Designing a minibinder for Immunity protein 35

The binder covers a mostly helical surface of Immunity protein 35 of a polymorphic toxin system, where nonpolar side chains lie among arginines and a lysine.

Target sequence: MIRRKNALLETALACVERGIPVQAATISCDPAGDWISDVEAVHAVWDVDEPPNLAITSCPAVAVWRLPRIVGAYGKRRYEQQRPGVWPPTMKLPDGDWITCTLQPDGDLGPLATGVEYIASGTPVVIPPSTTADGRLLWDGSKFPLHPLPSADAVLSEVLVAEQEYVELHGQLG

Starting binder, 79 residues: MAFDFEAFTDRQIRGLGPLAALFQDDRRAGAGPDTESSREFRRLAEFFFRQNGIDPADLEEQLDEFLDWIPREDRRLRR

Folding the sequences together gives this model.
């Protein structure tokens, strides 16, 4: 018997297998349960006919960042040109900002590009393949959580340099 | 009057690439004609048009073609 594919269950399992806690979320992105880190609890929540949305949070295995999309776009182009690696998993928020996942920084970070923010541990971030009130969420770049994450320094340093170059080219970001 | 896409330098194409991609994304999503991406794209494109001796008013006549071309050429230039 071949089971139906349940992308939310598969993603939640992949997260907890990698040490990333998950939480059920509503269509409005409100928390709908406690943080879950074990396989049996994941099955209880997501192995159902109508699984809830899926959220993660920054944790030892993943740092979650908010990027303004213009500076993010220039950073992504620069990152892909300067490194053989693939741009980290990134999704769009309804307000146009990007959510980007990296490894945790290996020490104190230097300055960040304007508007780049770390999303604090404990703050839920609803992720693909969830469908929210504002539409279906999709990953661009590498696939979370299956693909290895790049370092925060590698990603954010390129975003900062890209912002500086854009400012010089155009005089200011809009 | 049509303008020659080949008049743009590699630096100009690379400078427009990310904005062109965002502008296309907004259009595919059904956003209106006046978005942050479209304003920033037009501002930078008009600057480069003037550098190349091209009338910025000509952009709108070939906007769709230019928006398709810029991201493709930007990607090609990475190699």
């Amino acid at each position: 018997m071949i089971r139906r594919k349940n992308a939310l269950l598969e993603t939640a399992l992949a997260c907890v297998e990698r040490g990333i806690p998950v939480q059920a979320a509503t269509i409005s992105c409100d928390p709908a349960g406690d943080w879950i880190s074990d396989v049996e609890a994941v099955h209880a929540v997501w192995d159902v006919d109508e699984p809830p949305n899926l959220a993660i949070t920054s944790c030892p295995a993943v740092a979650v960042w908010r990027l303004p999309r213009i500076v993010g776009a220039y950073g992504k182009r620069r990152y892909e040109q300067q490194r053989p690696g693939v741009w980290p998993p990134t999704m769009k928020l309804p307000d146009g900002d990007w959510i980007t996942c990296t490894l945790q920084p290996d020490g104190d970070l230097g300055p960040l590009a304007t508007g780049v923010e770390y999303i604090a541990s404990g703050t839920p971030v609803v992720i693909p393949p969830s469908t929210t009130a504002d539409g279906r969420l999709l990953w661009d770049g590498s696939k979370f959580p299956l693909h290895p994450l790049p370092s925060a320094d590698a990603v954010l340093s390129e975003v900062l340099v890209a912002e500086q170059e854009y400012v010089e080219l155009h005089g200011q970001l809009g | 009057m049509a303008f020659d896409f080949e008049a743009f330098t590699d630096r100009q194409i690379r400078g427009l690439g990310p904005l062109a991609a965002l502008f296309q994304d907004d259009r595919r999503a059904g956003a209106g004609p006046d978005t942050e991406s479209s304003r920033e794209f037009r501002r930078l494109a008009e600057f480069f048009f003037r550098q190349n001796g091209i009338d910025p008013a000509d952009l709108e006549e070939q906007l769709d073609e230019f928006l398709d071309w810029i991201p493709r050429e930007d990607r090609r230039l990475r190699r």

At the start, the binder's first helix lays Pro18, Leu19 and Leu22 across the target's Ile70, Ala73 and Tyr74. Its second helix reaches target Tyr166 and Leu169, and its third meets target Arg77 and Glu80. Every structure and outcome here is computed, not measured.

Is the G15D+L44K variant a stronger or weaker binder than the starting design? Weaker, by prediction. The binder's Gly15 has a backbone hydrogen bond to target Tyr74, and its Leu44 rests on target Leu169. The variant cannot be placed reliably, so its contacts are unknown, but charges may suit these largely nonpolar neighbors poorly.

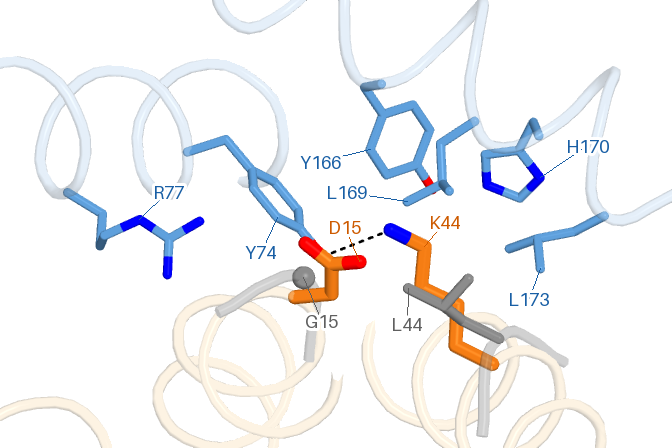
G15D and L44K near target Tyr74 and Leu169, with old side chains gray, new ones orange and target residues blue. Only one of the repeated predictions is pictured each time, with dashes for its possible hydrogen bonds; the text goes by what most predictions agree on, which may be fewer bonds.

Judge the L19F+D25E+R43K variant: does predicted binding drop? Yes, steeply. In the starting binder, Leu19 lies against target Ile70 and Tyr74, Asp25 forms a salt bridge with target Lys92, and Arg43 grazes target His170. No dependable arrangement emerges afterward. Two changes preserve charge, which casts suspicion on the bulkier Phe19.

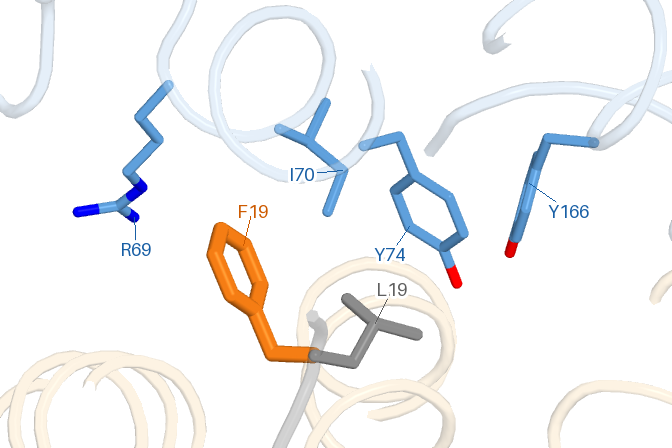
L19F beside target Ile70 and Tyr74.

Assuming E40S+L44Q were built, would it beat the starting design? Probably not; it is expected to fall far short. The binder's Glu40 touches target Ile70 and hydrogen-bonds to target Tyr166. The new contacts are uncertain, but serine may lack that reach, and glutamine offers target Leu169 a more polar partner.

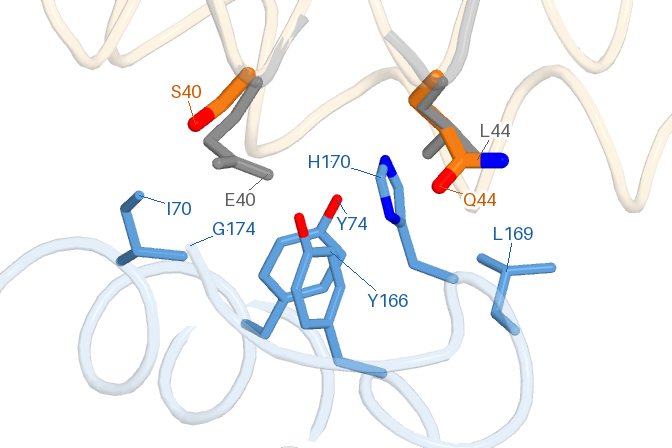
E40S and L44Q overlaid on the earlier pose, near target Tyr166 and Leu169.

True or false: with D26K+R43F+R78Y, the binder no longer binds as well? True, its predicted binding is far weaker. Binder Asp26 pairs with target Arg69, and binder Arg78 with target Glu80. Reversing one charge and removing the other plausibly costs both salt bridges, though the variant's placement is unresolved.

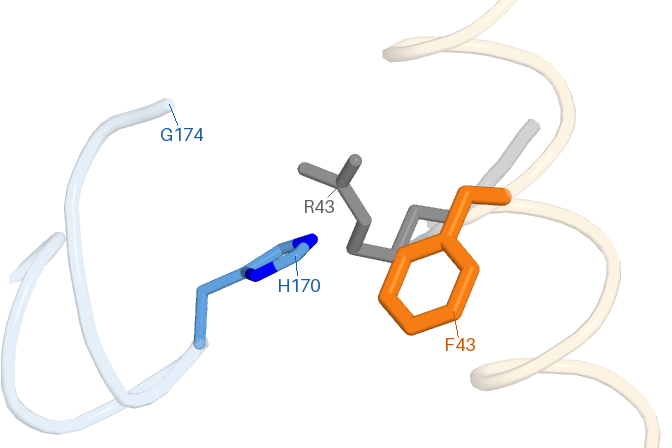
R43F overlaid on the earlier pose, near target His170.

Does L19Q+D25A+E40D hold the target more tightly? Seemingly not; its modelled grip loosens greatly, leaving no clear fit. The binder's nonpolar Leu19 turns polar, its Asp25 loses the charge that attracts target Lys92, and its shorter Asp40 may miss target Tyr166. Any of these could contribute.

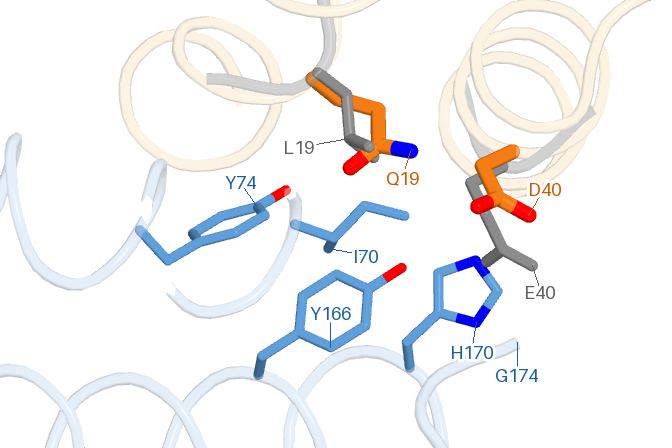
L19Q and E40D overlaid on the earlier pose, near target Ile70, Tyr74 and Tyr166.

Is P18A+L19Y+F48D a stronger or weaker binder? Much weaker, as computed. Binder Pro18 nestles against target Ala73, Tyr74 and Arg77, while binder Phe48 brushes target Leu169. Without a trustworthy structure, lost proline packing, crowding by tyrosine and an acid beside leucine all remain possible causes.

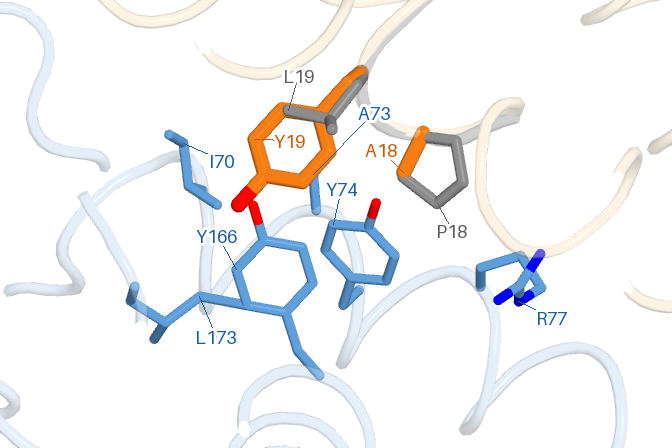
P18A and L19Y overlaid on the earlier pose, near target Ile70, Ala73 and Tyr74.

Judge R14Q+L19F: does binding drop? Yes, it is predicted to drop sharply. Binder Arg14 hydrogen-bonds to target Gln81 and has a backbone hydrogen bond with target Arg77, despite their like charges. The new contacts are unclear, but every round replacing binder Leu19 has fared badly, hinting that its size and shape matter.

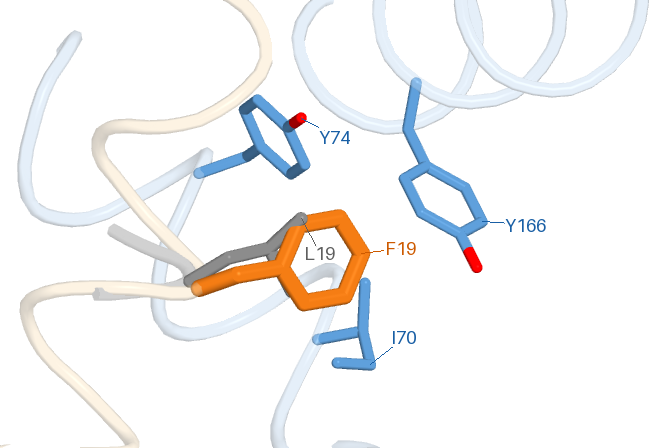
L19F among target Ile70, Tyr74 and Tyr166.

If L22W+E36G+E40L were built, would it outbind the starting design? Probably not; the prediction puts it far behind, with no settled placement. Binder Leu22 fits against target Arg69, Ile70 and Ala73, and both replaced glutamates also touch that isoleucine. Tryptophan may be too large, glycine can loosen a helix, and leucine cannot keep the side-chain hydrogen bond to target Tyr166.

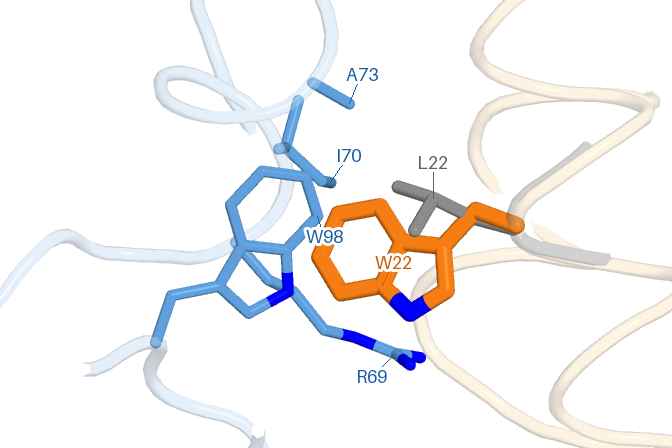
L22W overlaid on the earlier pose, near target Arg69, Ala73 and Trp98.

True or false: P18K+L22W+F47L weakens binding? True, by a wide predicted margin. Binder Phe47 has no lasting contact here, so the likelier trouble is larger side chains at the closely packed binder positions 18 and 22. The modelled complex is too uncertain to confirm this.

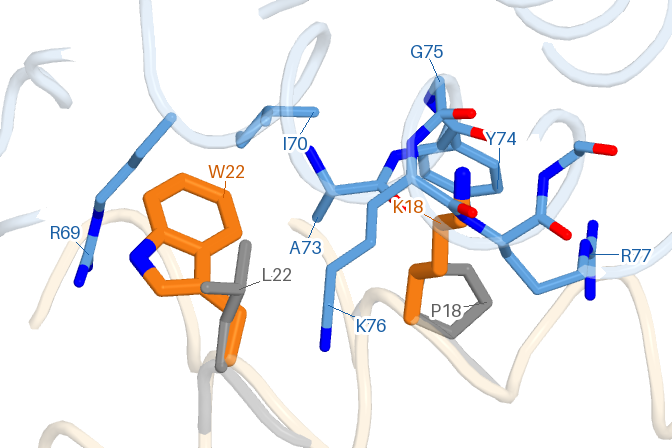
P18K and L22W overlaid on the earlier pose, near target Ala73, Tyr74 and Arg77.

Does R11W+R14M hold on more tightly? Seemingly yes; predicted binding improves, and this becomes the best design so far. Binder Arg11 has no stable contact, whereas Trp11 just reaches target Leu169. Binder Met14 gives up arginine's hydrogen bonds and lies against target Arg77, which the binder's Asp74 now also presses on and its Arg78 approaches. Relief of charge repulsion at position 14 may help, though neither change is tested alone.

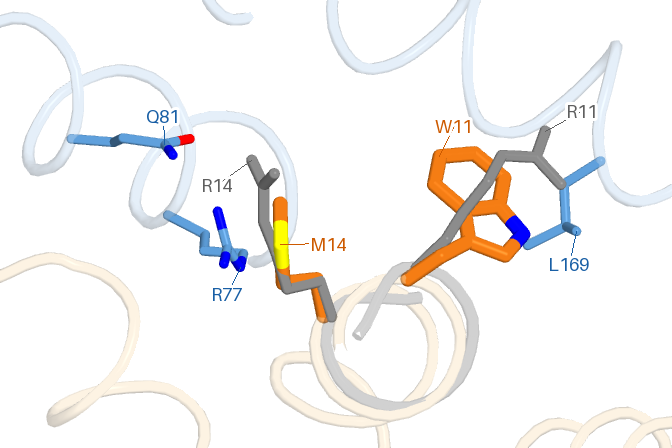
R11W and R14M with target Arg77, Gln81 and Leu169.

Is L22K+R43D+D74N stronger or weaker than this new best design? Far weaker, by prediction, and its position is unresolved. The changes put charge in place of binder Leu22, shorten binder Arg43, which now leans on target Leu173, and neutralize binder Asp74, a salt-bridge partner of target Arg77. Both packing and charge pairing probably suffer.

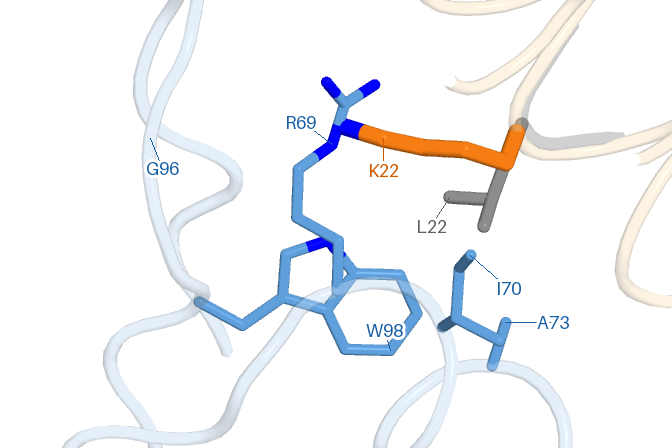
L22K overlaid on the earlier pose, near target Arg69, Ile70 and Trp98.

Judge G15A+R43K+F47H: does predicted binding drop? No, it climbs, and all three changes are kept. Binder Ala15 retains the backbone bond to target Tyr74. The binder's Lys43 and His47 preserve contact with target Leu173, and the lysine adds packing against target His170. Elsewhere, binder Ser37 gains a hydrogen bond to target Arg69, while binder Asp74 loses its packing on target Arg77. The added contacts may help, as may alanine's preference for helices.

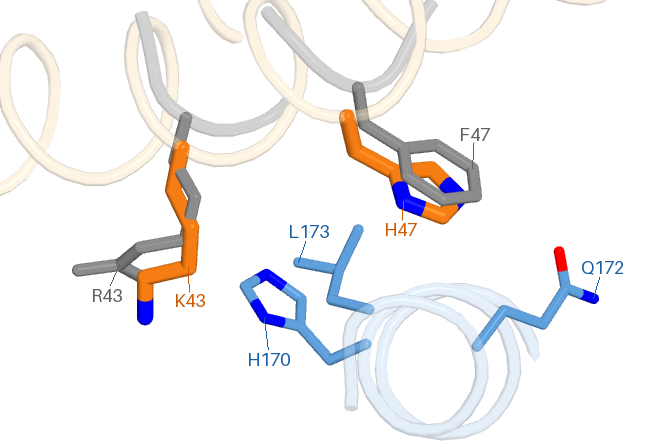
R43K and F47H near target His170 and Leu173.

Assuming M14E+D34N+L44I were built, would it beat the best design so far? Most likely yes, by prediction, so these changes carry forward too. Binder Glu14 still lies against target Arg77 and adds a salt bridge to it, a plausible source of the gain. The binder's loop position 34 makes no steady contact either way, and its Ile44 keeps target Leu169 but loses Leu173. Binder Asp74 regains its packing, while Ser37 loses its hydrogen bond.

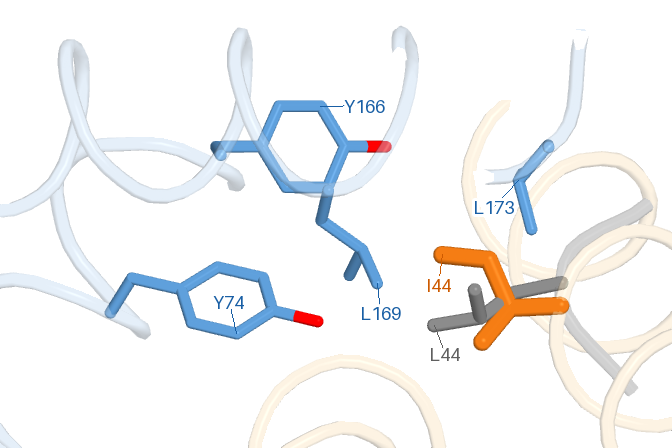
L44I near target Leu169 and Leu173.

True or false: with D25E+I70V, the binder no longer binds as well? False; it is predicted to bind about equally, and the changes are not kept. Binder Glu25 bridges to target Arg69 as well as Lys92, while the binder's own position 70 has no steady contact before or after. The contacts do not explain why the extra bridge brings no gain.

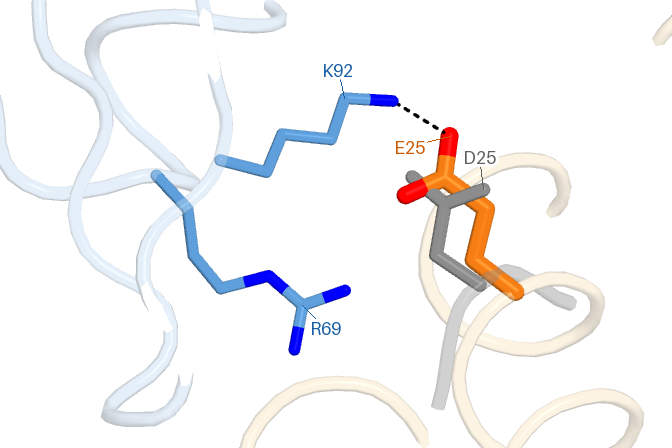
D25E with target Arg69 and Lys92.

Does L22F+F48R+R78L grip more tightly? Seemingly not; its computed hold is much looser, with no reliable fit. Binder Leu22 by now also touches target Trp98, and a ring may crowd that spot. The other changes put charge where binder Phe48 meets target Leu169 and remove the salt-bridge partner of target Glu80.

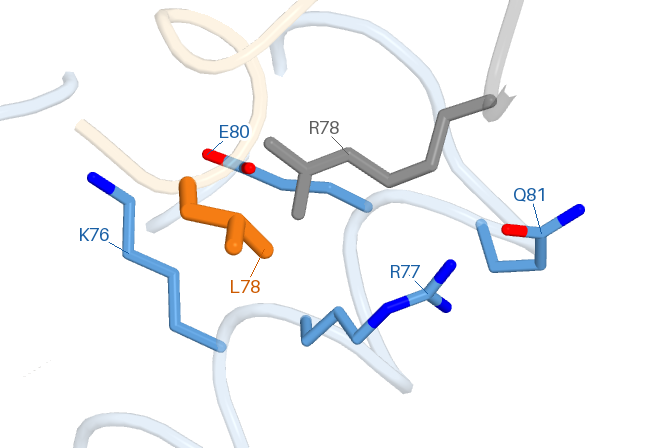
R78L overlaid on the earlier pose, near target Arg77 and Glu80.

Is A15K+L22Y+R78H a stronger or weaker binder? Much weaker, as modelled. Its contacts cannot be assigned, but it again puts a ring at binder position 22 and removes the arginine that pairs with target Glu80. Lysine may also fit poorly where the binder's small Ala15 meets target Tyr74.

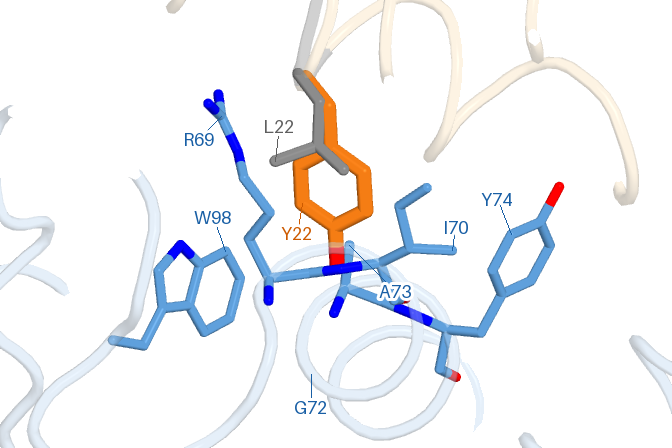
L22Y overlaid on the earlier pose, near target Arg69, Ala73 and Trp98.

Judge A15G+E36L+E40F: does binding drop? Yes, the predicted loss is large, and the binder's placement is doubtful. Binder Glu36 rests on target Ile70, and binder Glu40 now hydrogen-bonds to target Tyr166 and His170, which a phenylalanine side chain cannot do. Glycine at binder position 15 is tolerated in earlier designs, so the lost glutamates are likelier causes.

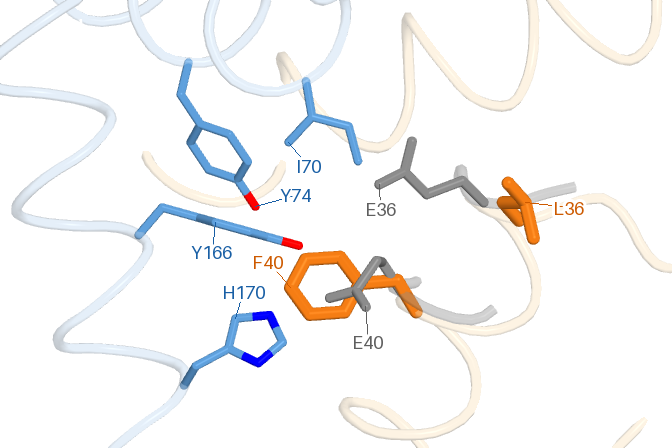
E36L and E40F overlaid on the earlier pose, near target Ile70, Tyr166 and His170.

If A15Y+E36T+S37D were built, would it beat the best design so far? Probably not; it is expected to fall far short. Binder Tyr15 keeps the backbone bond and adds contacts with target Tyr166, Leu169, His170 and Leu173. Binder Thr36 meets target Arg69 instead of Ile70, and binder Asp37 bridges to target Arg69 and Lys92. But the binder shifts, losing its Glu14 and Asp26 salt bridges and its Leu19 contact with target Ile70. The new contacts apparently cannot repay those losses.

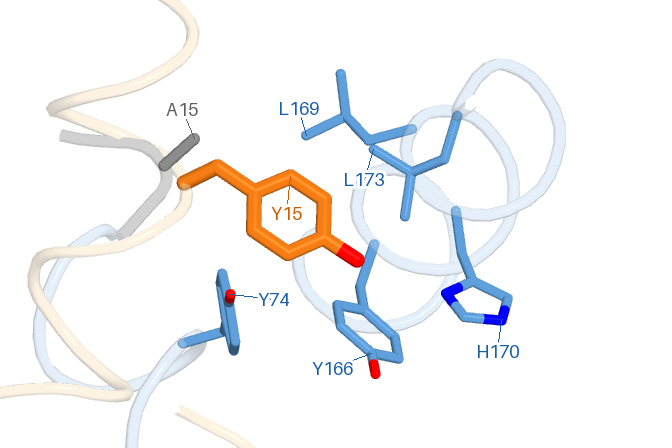
A15Y among target Tyr74, Tyr166, Leu169, His170 and Leu173.

The best design overall carries R11W+R14E+G15A+D34N+R43K+L44I+F47H and is predicted to bind far better than the start, with a confidently modelled interface.

Final sequence: MAFDFEAFTDWQIEALGPLAALFQDDRRAGAGPNTESSREFRKIAEHFFRQNGIDPADLEEQLDEFLDWIPREDRRLRR

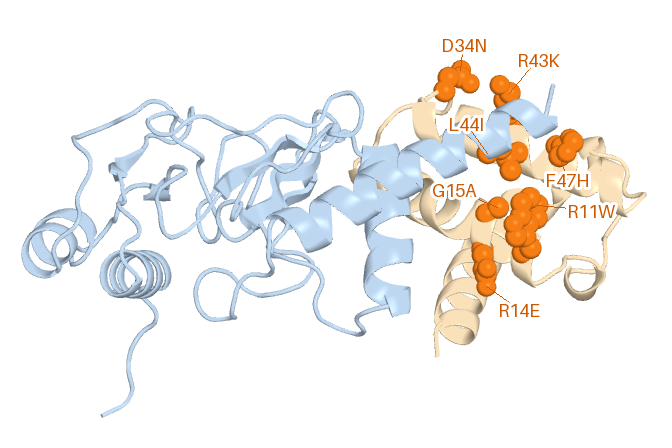
The final complex, with the target pale blue, the binder pale orange and changed side chains as orange spheres.

What does this target want from a binder? The predictions favor a compact nonpolar core of binder Pro18, Leu19 and Leu22 over target Ile70, Ala73 and Tyr74, with a small residue at binder position 15. Alongside it, the binder's Trp11, Ile44 and Phe48 cover target Leu169, and its Lys43 and His47 cover target Leu173. Around these they favor acids: binder Glu14 and Asp74 for target Arg77, Asp26 for target Arg69, either acid at 25 for target Lys92, and Glu40 for target Tyr166 and His170. Binder Arg78 complements target Glu80.

Because the changes come in groups, each preference is an inference. The predictions argue against rings or polar side chains at binder positions 19 and 22, bulk or charge at 15, charges facing target Leu169, and new contacts gained by displacing the established fit.